Client: The target is a DUF2442 domain-containing protein from bacteria, and the starting design is an antibody Fv with a heavy chain (HC) and a light chain (LC).
Target sequence: MLKVKNVIANDDYTLFVELSDGRSGIFDVKPYLEKGVFTQLQDLSYFKQVKPFFCGIVWPNEQDLSADTLVHGLKQVKAA
Starting design, HC then LC: VH: QVQLQQSGPELVKPGASVKISCKASGYDLTEHFTNWVKQRPGQGLEWIGRILPLFNYINYSEKFKGKATLTADKSSSTAYMHLSSLTSVDSAVYFCARMQQDDGGGTYMGYWGQGTSVTVSS VL: DILLTQSPAILSVSPGERVSLSCRASQSVEDYLHWYQQRTNGSPRPLIKYATQSVSGIPSRFSGSGSGTDFTLNINSVESEDIADYFCQQDYDVTYTFGAGTKLELK

Predicted starting complex, target first:
Amino acid sequence: MLKVKNVIANDDYTLFVELSDGRSGIFDVKPYLEKGVFTQLQDLSYFKQVKPFFCGIVWPNEQDLSADTLVHGLKQVKAA
Amino acid sequence: QVQLQQSGPELVKPGASVKISCKASGYDLTEHFTNWVKQRPGQGLEWIGRILPLFNYINYSEKFKGKATLTADKSSSTAYMHLSSLTSVDSAVYFCARMQQDDGGGTYMGYWGQGTSVTVSS
Amino acid sequence: DILLTQSPAILSVSPGERVSLSCRASQSVEDYLHWYQQRTNGSPRPLIKYATQSVSGIPSRFSGSGSGTDFTLNINSVESEDIADYFCQQDYDVTYTFGAGTKLELK
């Protein structure tokens, strides 16, 4: 099962994501910032509270993105 | 095709520093994790840390924070490890290793350099 | 850090014997456990990834089993070129660790 091993939020509203299968890259969260519950992520200090959870990532108020969503949008990921 | 070529042996005095190089060929160094591993004579392996140069993403083993500094240079396709304030316990063979070996991906260390011997003597 | 304990430290065998090497983790690492072989004066090479999966090009006599905290590397018929040190390594955490190794030697 694909999972997020690590996630680091950057000041430009991107995430560095490391997946359990060795893929890693940058995921751009900016397209989500105007969408419903994700508008809270516009607060940078809140945005930086992201953590891995189950098969994805989550913020404290339960905004989440799945590992599959992350991998589809991940840029500059290299698998072997 | 993938190859990691490390710099040669180092003989140094206590308190000195050393910078070990790991030249990558056959792939883009910036797109892969490069790990560094220590092995004292007749001993097991100790993971020092890893670097993913594309994102300047670096992790260190707690034991090696303050001792080791990892960097990379894209133009020369070379990863580096700087070891500071050397003492006799730092005498070891140091390996670089690239994550993943096959097309299916993975998180294991697929390719290894030949090792660099560092000897700290008075 | 996640401690990996390997046993036995040294295992003496004859060619053709079946051997099992143990690796025990101080906490669950799920299946994020890999096995490496290191021959004398050589660099480590991967044998088994994700506890049970063969790395490409590795002889079929090598197999792995286990999950969670208890893992085993099996060699179903030891050959003379298998004389080496064997290490388990976890990458469940971003801080990787190795076991202290098992030395496989000929009787």
How does the starting design sit on the target?

Consultant: The model doesn't settle on a placement for it, so no contact can be described yet. Nothing here is measured: the structures are computed, and the effect of each sequence change is inferred from how a structure prediction model scores the interface. Residues are numbered straight along each chain, not by an antibody scheme.

Client: Take Q100E in HC CDR3 together with Y50M in LC CDR2. Gln100 is neutral and polar, Tyr50 is aromatic, and neither has a contact we can rely on. What does the pair do?

Consultant: This design is a poorer predicted binder than the parent, so Gln100 and Tyr50 stay. The swaps add a negative charge on HC and trade an aromatic ring for a flexible chain on LC. With no dependable pose before or after, neither can be singled out.

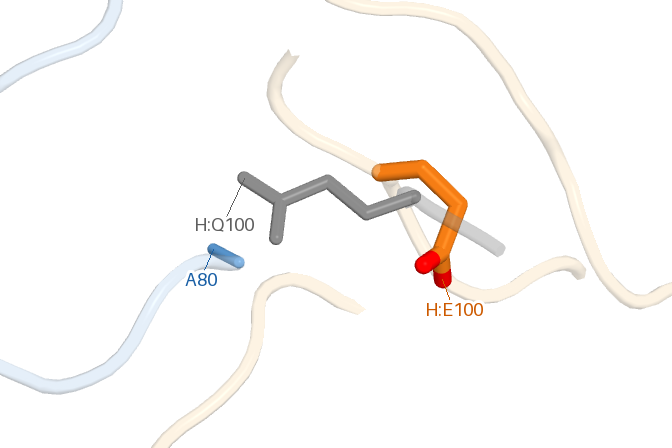
HC Q100E near target Ala80, with the old side chain in gray, the new one in orange and the target in blue. Throughout, dashed lines are the polar contacts of just the one model drawn; the text counts only contacts that most of the models share.

Client: Next is F55L in HC CDR2. Phe55 is a large, greasy aromatic residue, again without a settled contact. Does leucine serve as well?

Consultant: Predicted affinity is lower, and the parent keeps Phe55. Leucine is still greasy but smaller and has no ring, so lost aromatic surface is a possible cause. The pose remains too uncertain to show it.

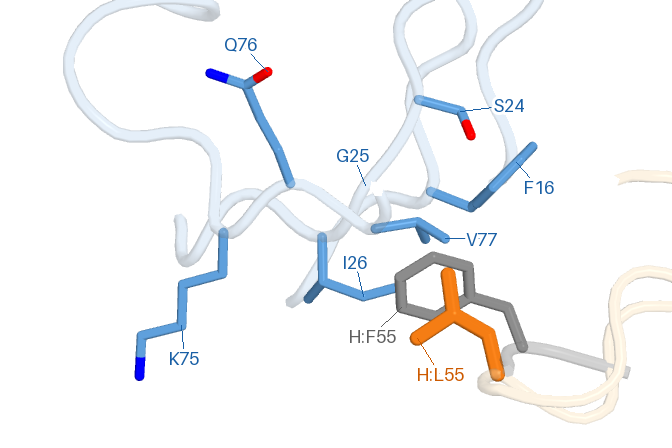
HC F55L, drawn with target Phe16, Ser24, Gly25, Ile26, Lys75, Gln76 and Val77.

Client: What about a bigger ring at that position: F55W, joined by T107S in HC CDR3? Thr107 has no reliable contact either.

Consultant: The pair is computed to be unfavorable, and both original residues remain. Tryptophan keeps the aromatic character but is bulkier, while serine is only a slightly trimmed threonine. The two come together and the pose is unsettled, so the cause stays open.

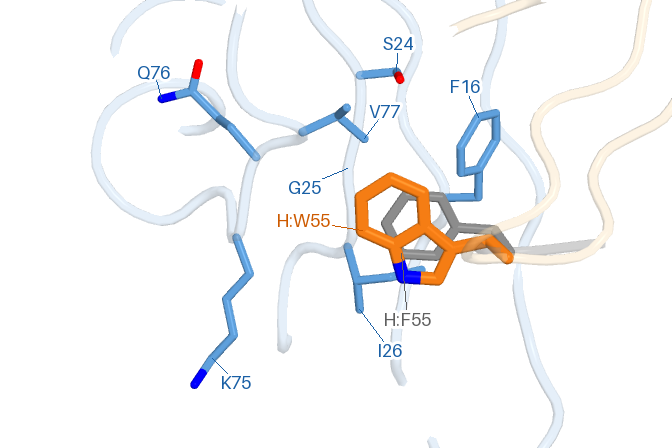
HC F55W, drawn with target Phe16, Ser24, Gly25, Ile26, Lys75, Gln76 and Val77.

Client: Three positions earlier in HC CDR2, L52Y replaces a compact greasy side chain with a larger aromatic one carrying a hydroxyl. Leu52 has no settled contact yet. How does it fare?

Consultant: The modelled interaction gets weaker, so Leu52 stays in the parent. Tyrosine's extra size and polarity may suit this spot less well, though there is no trustworthy contact to test that against.

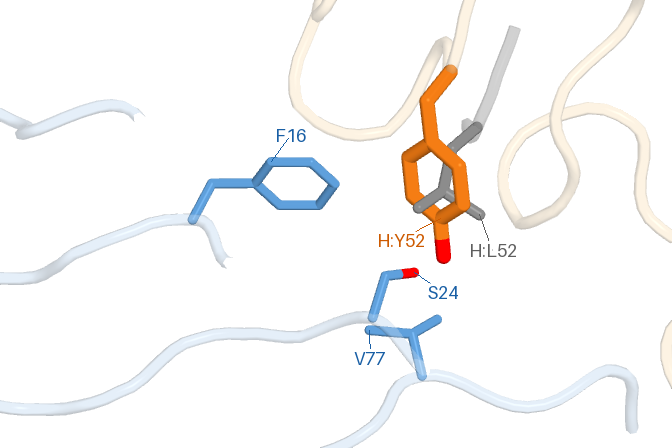
HC L52Y, drawn with target Phe16, Ser24 and Val77.

Client: Now a tiny change in HC CDR3: G106A, which adds a single methyl group. Gly106 has no settled contact. Does so little matter?

Consultant: It does: this is a better predicted binder and becomes the new parent. The model now settles on a pose in which the backbone of Ala106 hydrogen-bonds with the backbone of target Gly22. Glycine has a backbone too, so the likelier benefit is that alanine makes the loop less flexible.

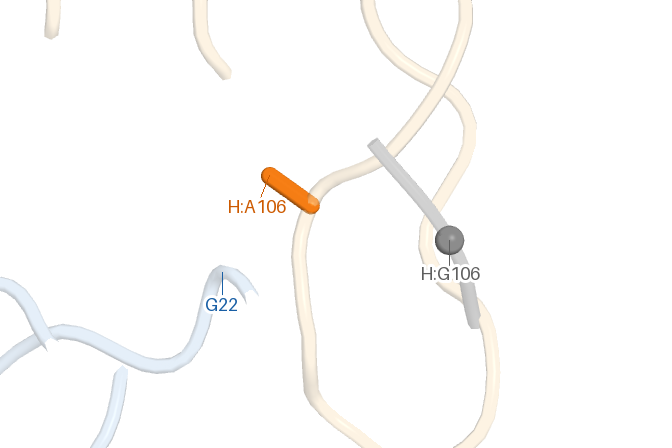
HC G106A beside target Gly22.

Client: With a pose in hand, consider R50K in HC CDR2 plus Y32W in LC CDR1. Arg50 forms a salt bridge with target Glu18, though it also lies near the like-charged Lys5. LC Tyr32 rests against Ser20 and hydrogen-bonds to its backbone. What happens?

Consultant: Predicted affinity is much lower, and the parent is unchanged. Neither new residue has a dependable contact. Lysine keeps the positive charge, while tryptophan lacks tyrosine's hydroxyl, but the swaps were made together and the blame can't be divided.

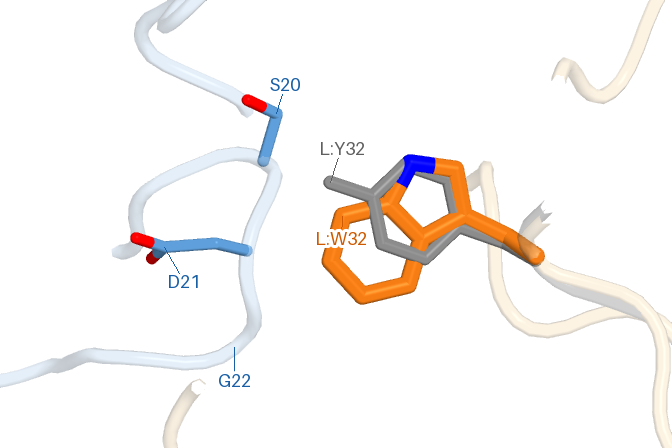
LC Y32W near target Ser20, Asp21 and Gly22.

Client: In LC CDR3, D93N removes a negative charge while barely altering size. Asp93 only grazes target Lys5. Is that charge needed?

Consultant: It seems so: the design is a far poorer predicted binder, and Asp93 stays. The settled pose is lost as well. The likely reason is charge, since asparagine can't offer Lys5 the same attraction.

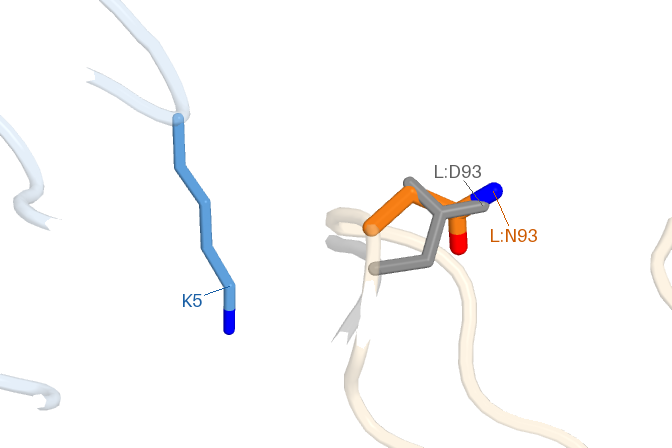
LC D93N beside target Lys5.

Client: HC Tyr57, in CDR2, is busy. It lies against target Asn6, Ile8, Phe16 and Glu18, and hydrogen-bonds to Asn6 and Glu18. Y57M would keep a fairly long, greasy side chain. Is that enough?

Consultant: No, this swap is expected to reduce affinity, and Tyr57 is kept. Met57 still covers Ile8 and Phe16 but loses the hydrogen bonds and the contact with Asn6 and Glu18. Methionine has no hydroxyl, which probably explains much of the drop.

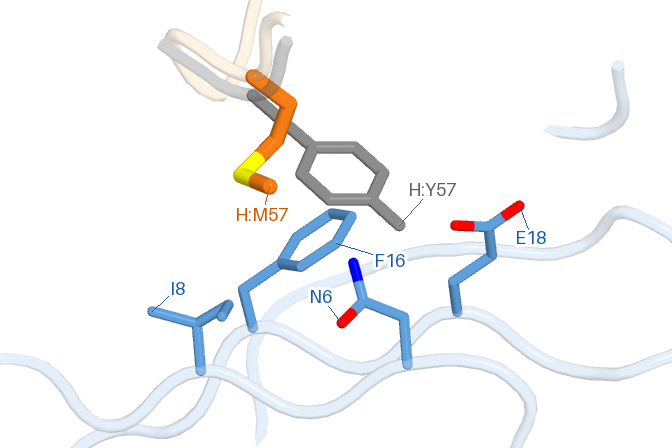
HC Y57M, drawn with target Asn6, Ile8, Phe16 and Glu18.

Client: Back to Leu52, which now sits against target Phe16. The design is L52K+Q101L, both in HC; Gln101, in CDR3, rests on Ala79. How does it compare?

Consultant: It compares badly, with a much weaker modelled interaction, so the parent stands. Neither new residue holds a reliable contact. A charged lysine is a poor match for the ring of Phe16, which may contribute, but Q101L came along and its share is unknown.

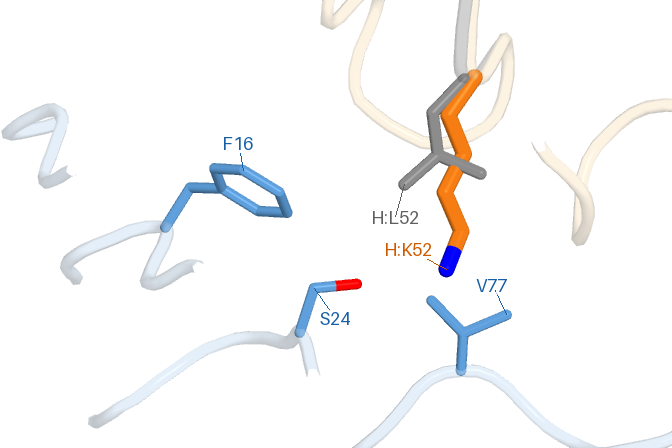
HC L52K, drawn with target Phe16, Ser24 and Val77.

Client: H32Y+F55Y puts two tyrosines on HC. His32, in CDR1, touches target Ala80, and Phe55 covers Phe16, Ile26 and Val77. Does the pair help?

Consultant: The pair is computed to be unfavorable, and His32 and Phe55 remain. The pose is no longer settled, so the contacts don't say which swap is responsible, or why.

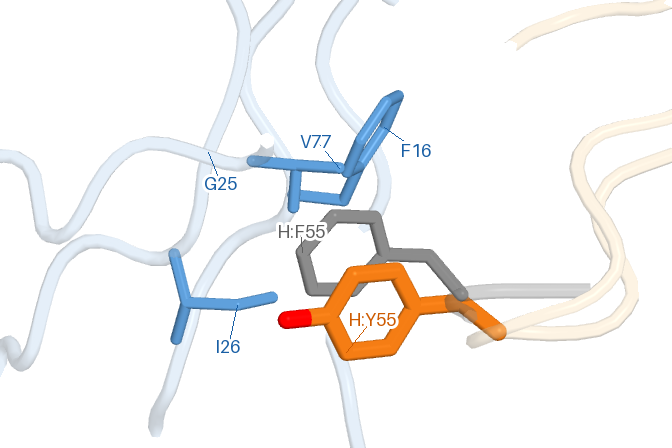
HC F55Y, drawn with target Phe16, Gly25, Ile26 and Val77.

Client: In HC CDR3, G105K puts a long, positively charged side chain next to Ala106. Gly105 makes only light contact with target Asp21, Gly22 and Arg23. Is there a use for the charge?

Consultant: There is: this is a far better predicted binder and the new parent. Lys105 forms a salt bridge with Asp21 and lies along Asp21 and Arg23. Attraction to Asp21 is the likely gain, and it appears to outweigh the nearby like charge of Arg23.

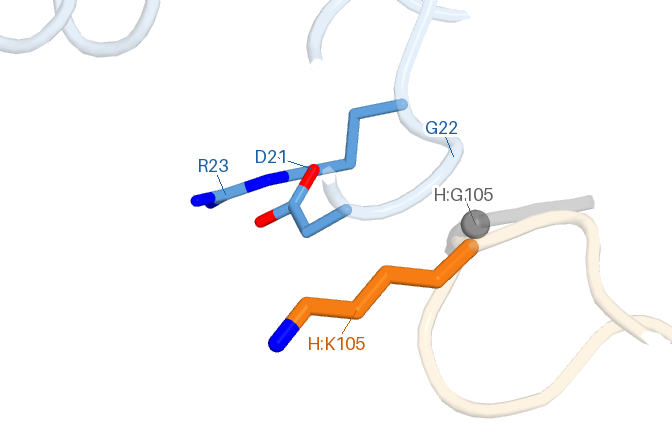
HC G105K, drawn with target Asp21, Gly22 and Arg23.

Client: On that parent, return to LC Asp93, still lightly touching target Lys5. D93I makes it greasy instead of charged. Does it hold up?

Consultant: It doesn't; predicted affinity falls sharply, and Asp93 stays. The settled pose goes too. As with D93N, the shared loss is the negative charge facing Lys5, so charge remains the simplest explanation.

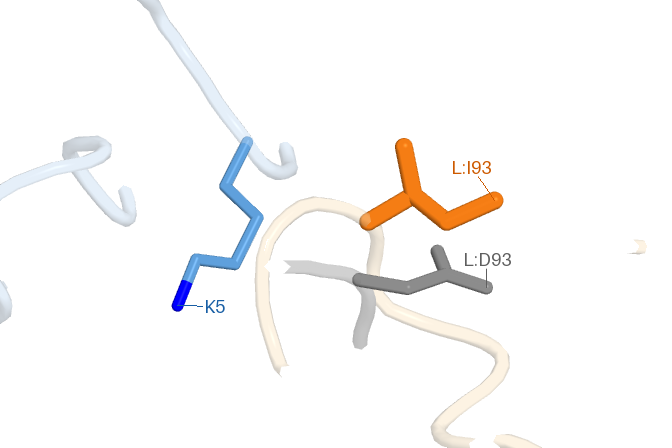
LC D93I beside target Lys5.

Client: Now F55Y on HC again, this time with T95I in LC CDR3. Phe55 covers target Phe16, Gly25, Ile26 and Val77, while Thr95 has no steady contact. What is the result?

Consultant: The pair is a better predicted binder and becomes the parent. Tyr55 still covers Phe16, Ile26 and Val77, and its side chain now hydrogen-bonds to the backbone of Val77. That bond could explain the gain, but Ile95, which has no steady target contact, may also contribute.

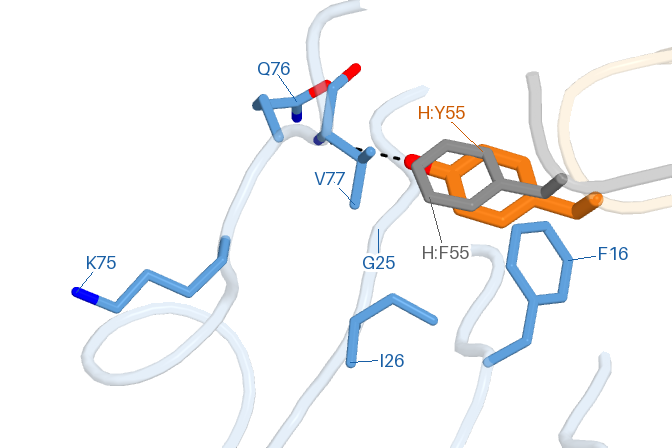
HC F55Y, drawn with target Phe16, Gly25, Ile26, Lys75, Gln76 and Val77.

Client: Y57G on HC, combined with E30D in LC CDR1, is next. Tyr57 keeps its packing and hydrogen bonds around Asn6, Ile8, Phe16 and Glu18. LC Glu30 forms a salt bridge with target Lys3. What follows?

Consultant: A poorer predicted binder follows, and the parent holds. Gly57 only brushes Ile8, and Asp30 hydrogen-bonds to the backbone of target Met1 instead of pairing with Lys3. The pose shifts, and HC Leu54 and Tyr55 lose their packing on Val77. The loss of Tyr57's side chain is a plausible cause, but this design doesn't isolate it.

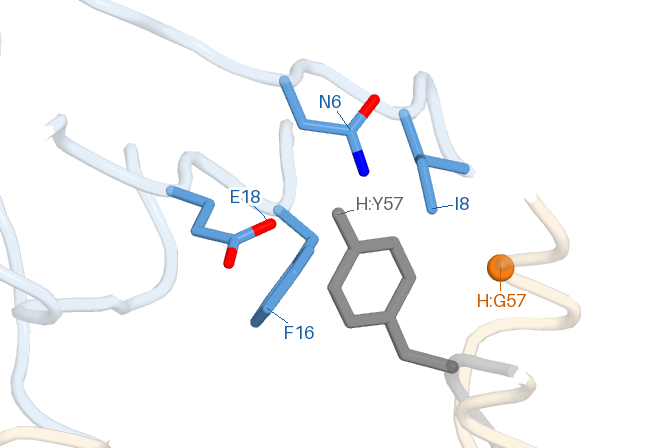
HC Y57G, drawn with target Asn6, Ile8, Phe16 and Glu18.

Client: Then take Y57G by itself, leaving LC Glu30 in place. The same Tyr57 contacts are at stake. How does that compare with the parent?

Consultant: Predicted affinity is much lower, so Tyr57 stays. Again only a light touch on Ile8 remains, and even the unchanged Glu30 loses its salt bridge with Lys3. HC Phe33 and Lys105 gain some packing, on Glu18 and Gly22, without making up the difference. Glycine has no side chain to replace what tyrosine provided.

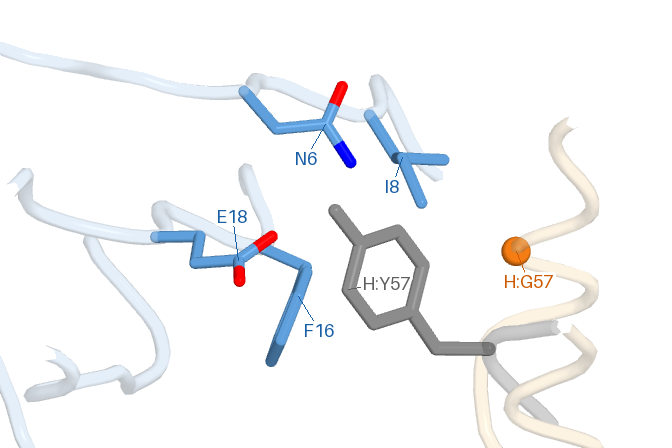
HC Y57G alone, drawn with target Asn6, Ile8, Phe16 and Glu18.

Client: In HC CDR1, H32Y+F33Y gives two neighboring tyrosines. His32 has no steady contact in this parent, and Phe33 just reaches target Glu18. Do the added hydroxyls help?

Consultant: The design is a far poorer predicted binder, and the parent is unchanged. That is despite Tyr33 packing on and hydrogen-bonding to Glu18, and Tyr32 skimming Lys78, Ala79 and Ala80. Meanwhile Leu54 and Tyr55 lose their packing on Val77, which may be part of the cost.

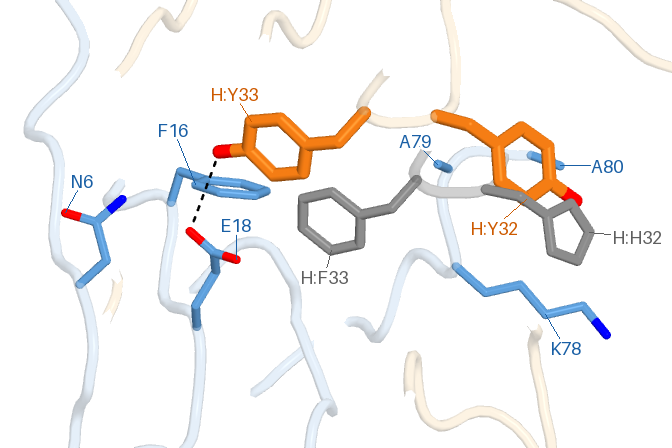
HC H32Y and F33Y, drawn with target Asn6, Phe16, Glu18, Lys78, Ala79 and Ala80.

Client: Separate them, then. H32Y alone swaps a histidine that has no steady target contact. Does it move the prediction?

Consultant: Hardly at all: predicted affinity is about the same, and the parent keeps His32. Tyr32 has no steady contact either, which fits the flat result.

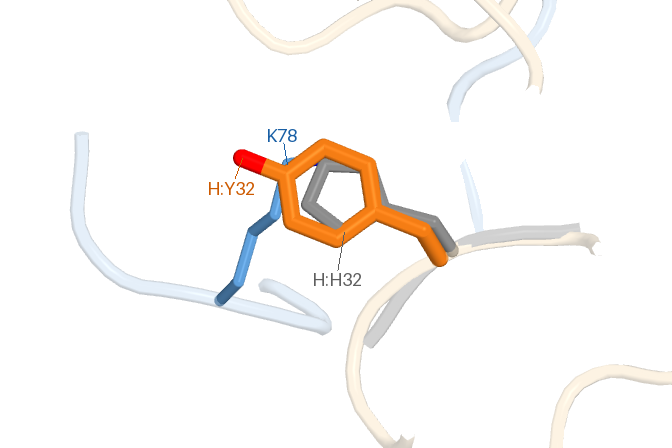
HC H32Y near target Lys78.

Client: And F33Y alone, where Phe33 lightly touches target Glu18?

Consultant: This swap is computed to be strongly unfavorable, so Phe33 stays. Tyr33 only grazes Phe16 and Glu18. The swap is damaging by itself, whereas H32Y is nearly neutral. The added polar hydroxyl may not suit this spot, but the contacts don't really explain so large a drop.

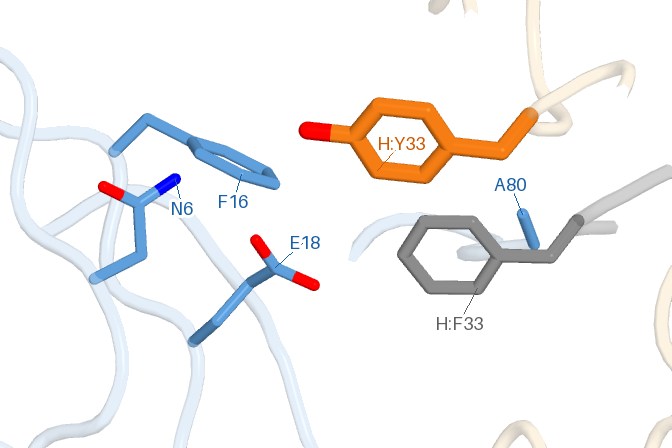
HC F33Y, drawn with target Asn6, Phe16, Glu18 and Ala80.

Client: Which design stands as the overall best?

Consultant: The one carrying G106A, G105K and F55Y on HC and T95I on LC. It is a far better predicted binder than the starting design, and its modelled interface is confident, though real binding is untested.
Best design, HC then LC: VH: QVQLQQSGPELVKPGASVKISCKASGYDLTEHFTNWVKQRPGQGLEWIGRILPLYNYINYSEKFKGKATLTADKSSSTAYMHLSSLTSVDSAVYFCARMQQDDGKATYMGYWGQGTSVTVSS VL: DILLTQSPAILSVSPGERVSLSCRASQSVEDYLHWYQQRTNGSPRPLIKYATQSVSGIPSRFSGSGSGTDFTLNINSVESEDIADYFCQQDYDVIYTFGAGTKLELK

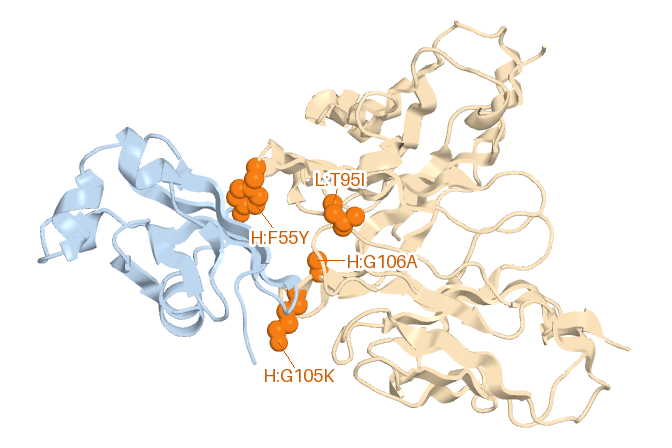
The whole final complex, with the target in pale blue, the binder in pale orange and the side chains that differ from the start as orange spheres.

Client: So what does this target want from a binder?

Consultant: The predictions favor an HC that covers the greasy patch of Phe16, Ile26 and Val77 and also answers the charges around it. At HC 57 they favor tyrosine, which combines packing with hydrogen bonds to Asn6 and Glu18; methionine and glycine both fall short. At HC 55 they favor an aromatic residue. Leucine does worse, tryptophan does worse alongside another swap, and tyrosine loses in one pairing and wins in another, so its own value is unsettled. Leucine at HC 52 suits Phe16; tyrosine is poorer there, and lysine fails in a pair. Phenylalanine is preferred at HC 33, while HC 32 accepts histidine or tyrosine about equally.

Charge should be matched to the site. Lysine at HC 105 pairs with Asp21, and alanine at HC 106 beats glycine beside Gly22. Arg50 on HC pairs with Glu18, though its replacement was tested only together with LC Tyr32, which contacts Ser20 and Asp21. On LC, Asp93 near Lys5 should stay acidic, since both neutral replacements fail badly. Glu30 pairs with Lys3, but its shorter substitute was never tried alone.

What the predictions advise against is stripping the side chain from HC 57, removing the negative charge at LC 93, or adding a hydroxyl at HC 33. They also caution against counting contacts: the double tyrosine design gains several and is still predicted to bind far less well.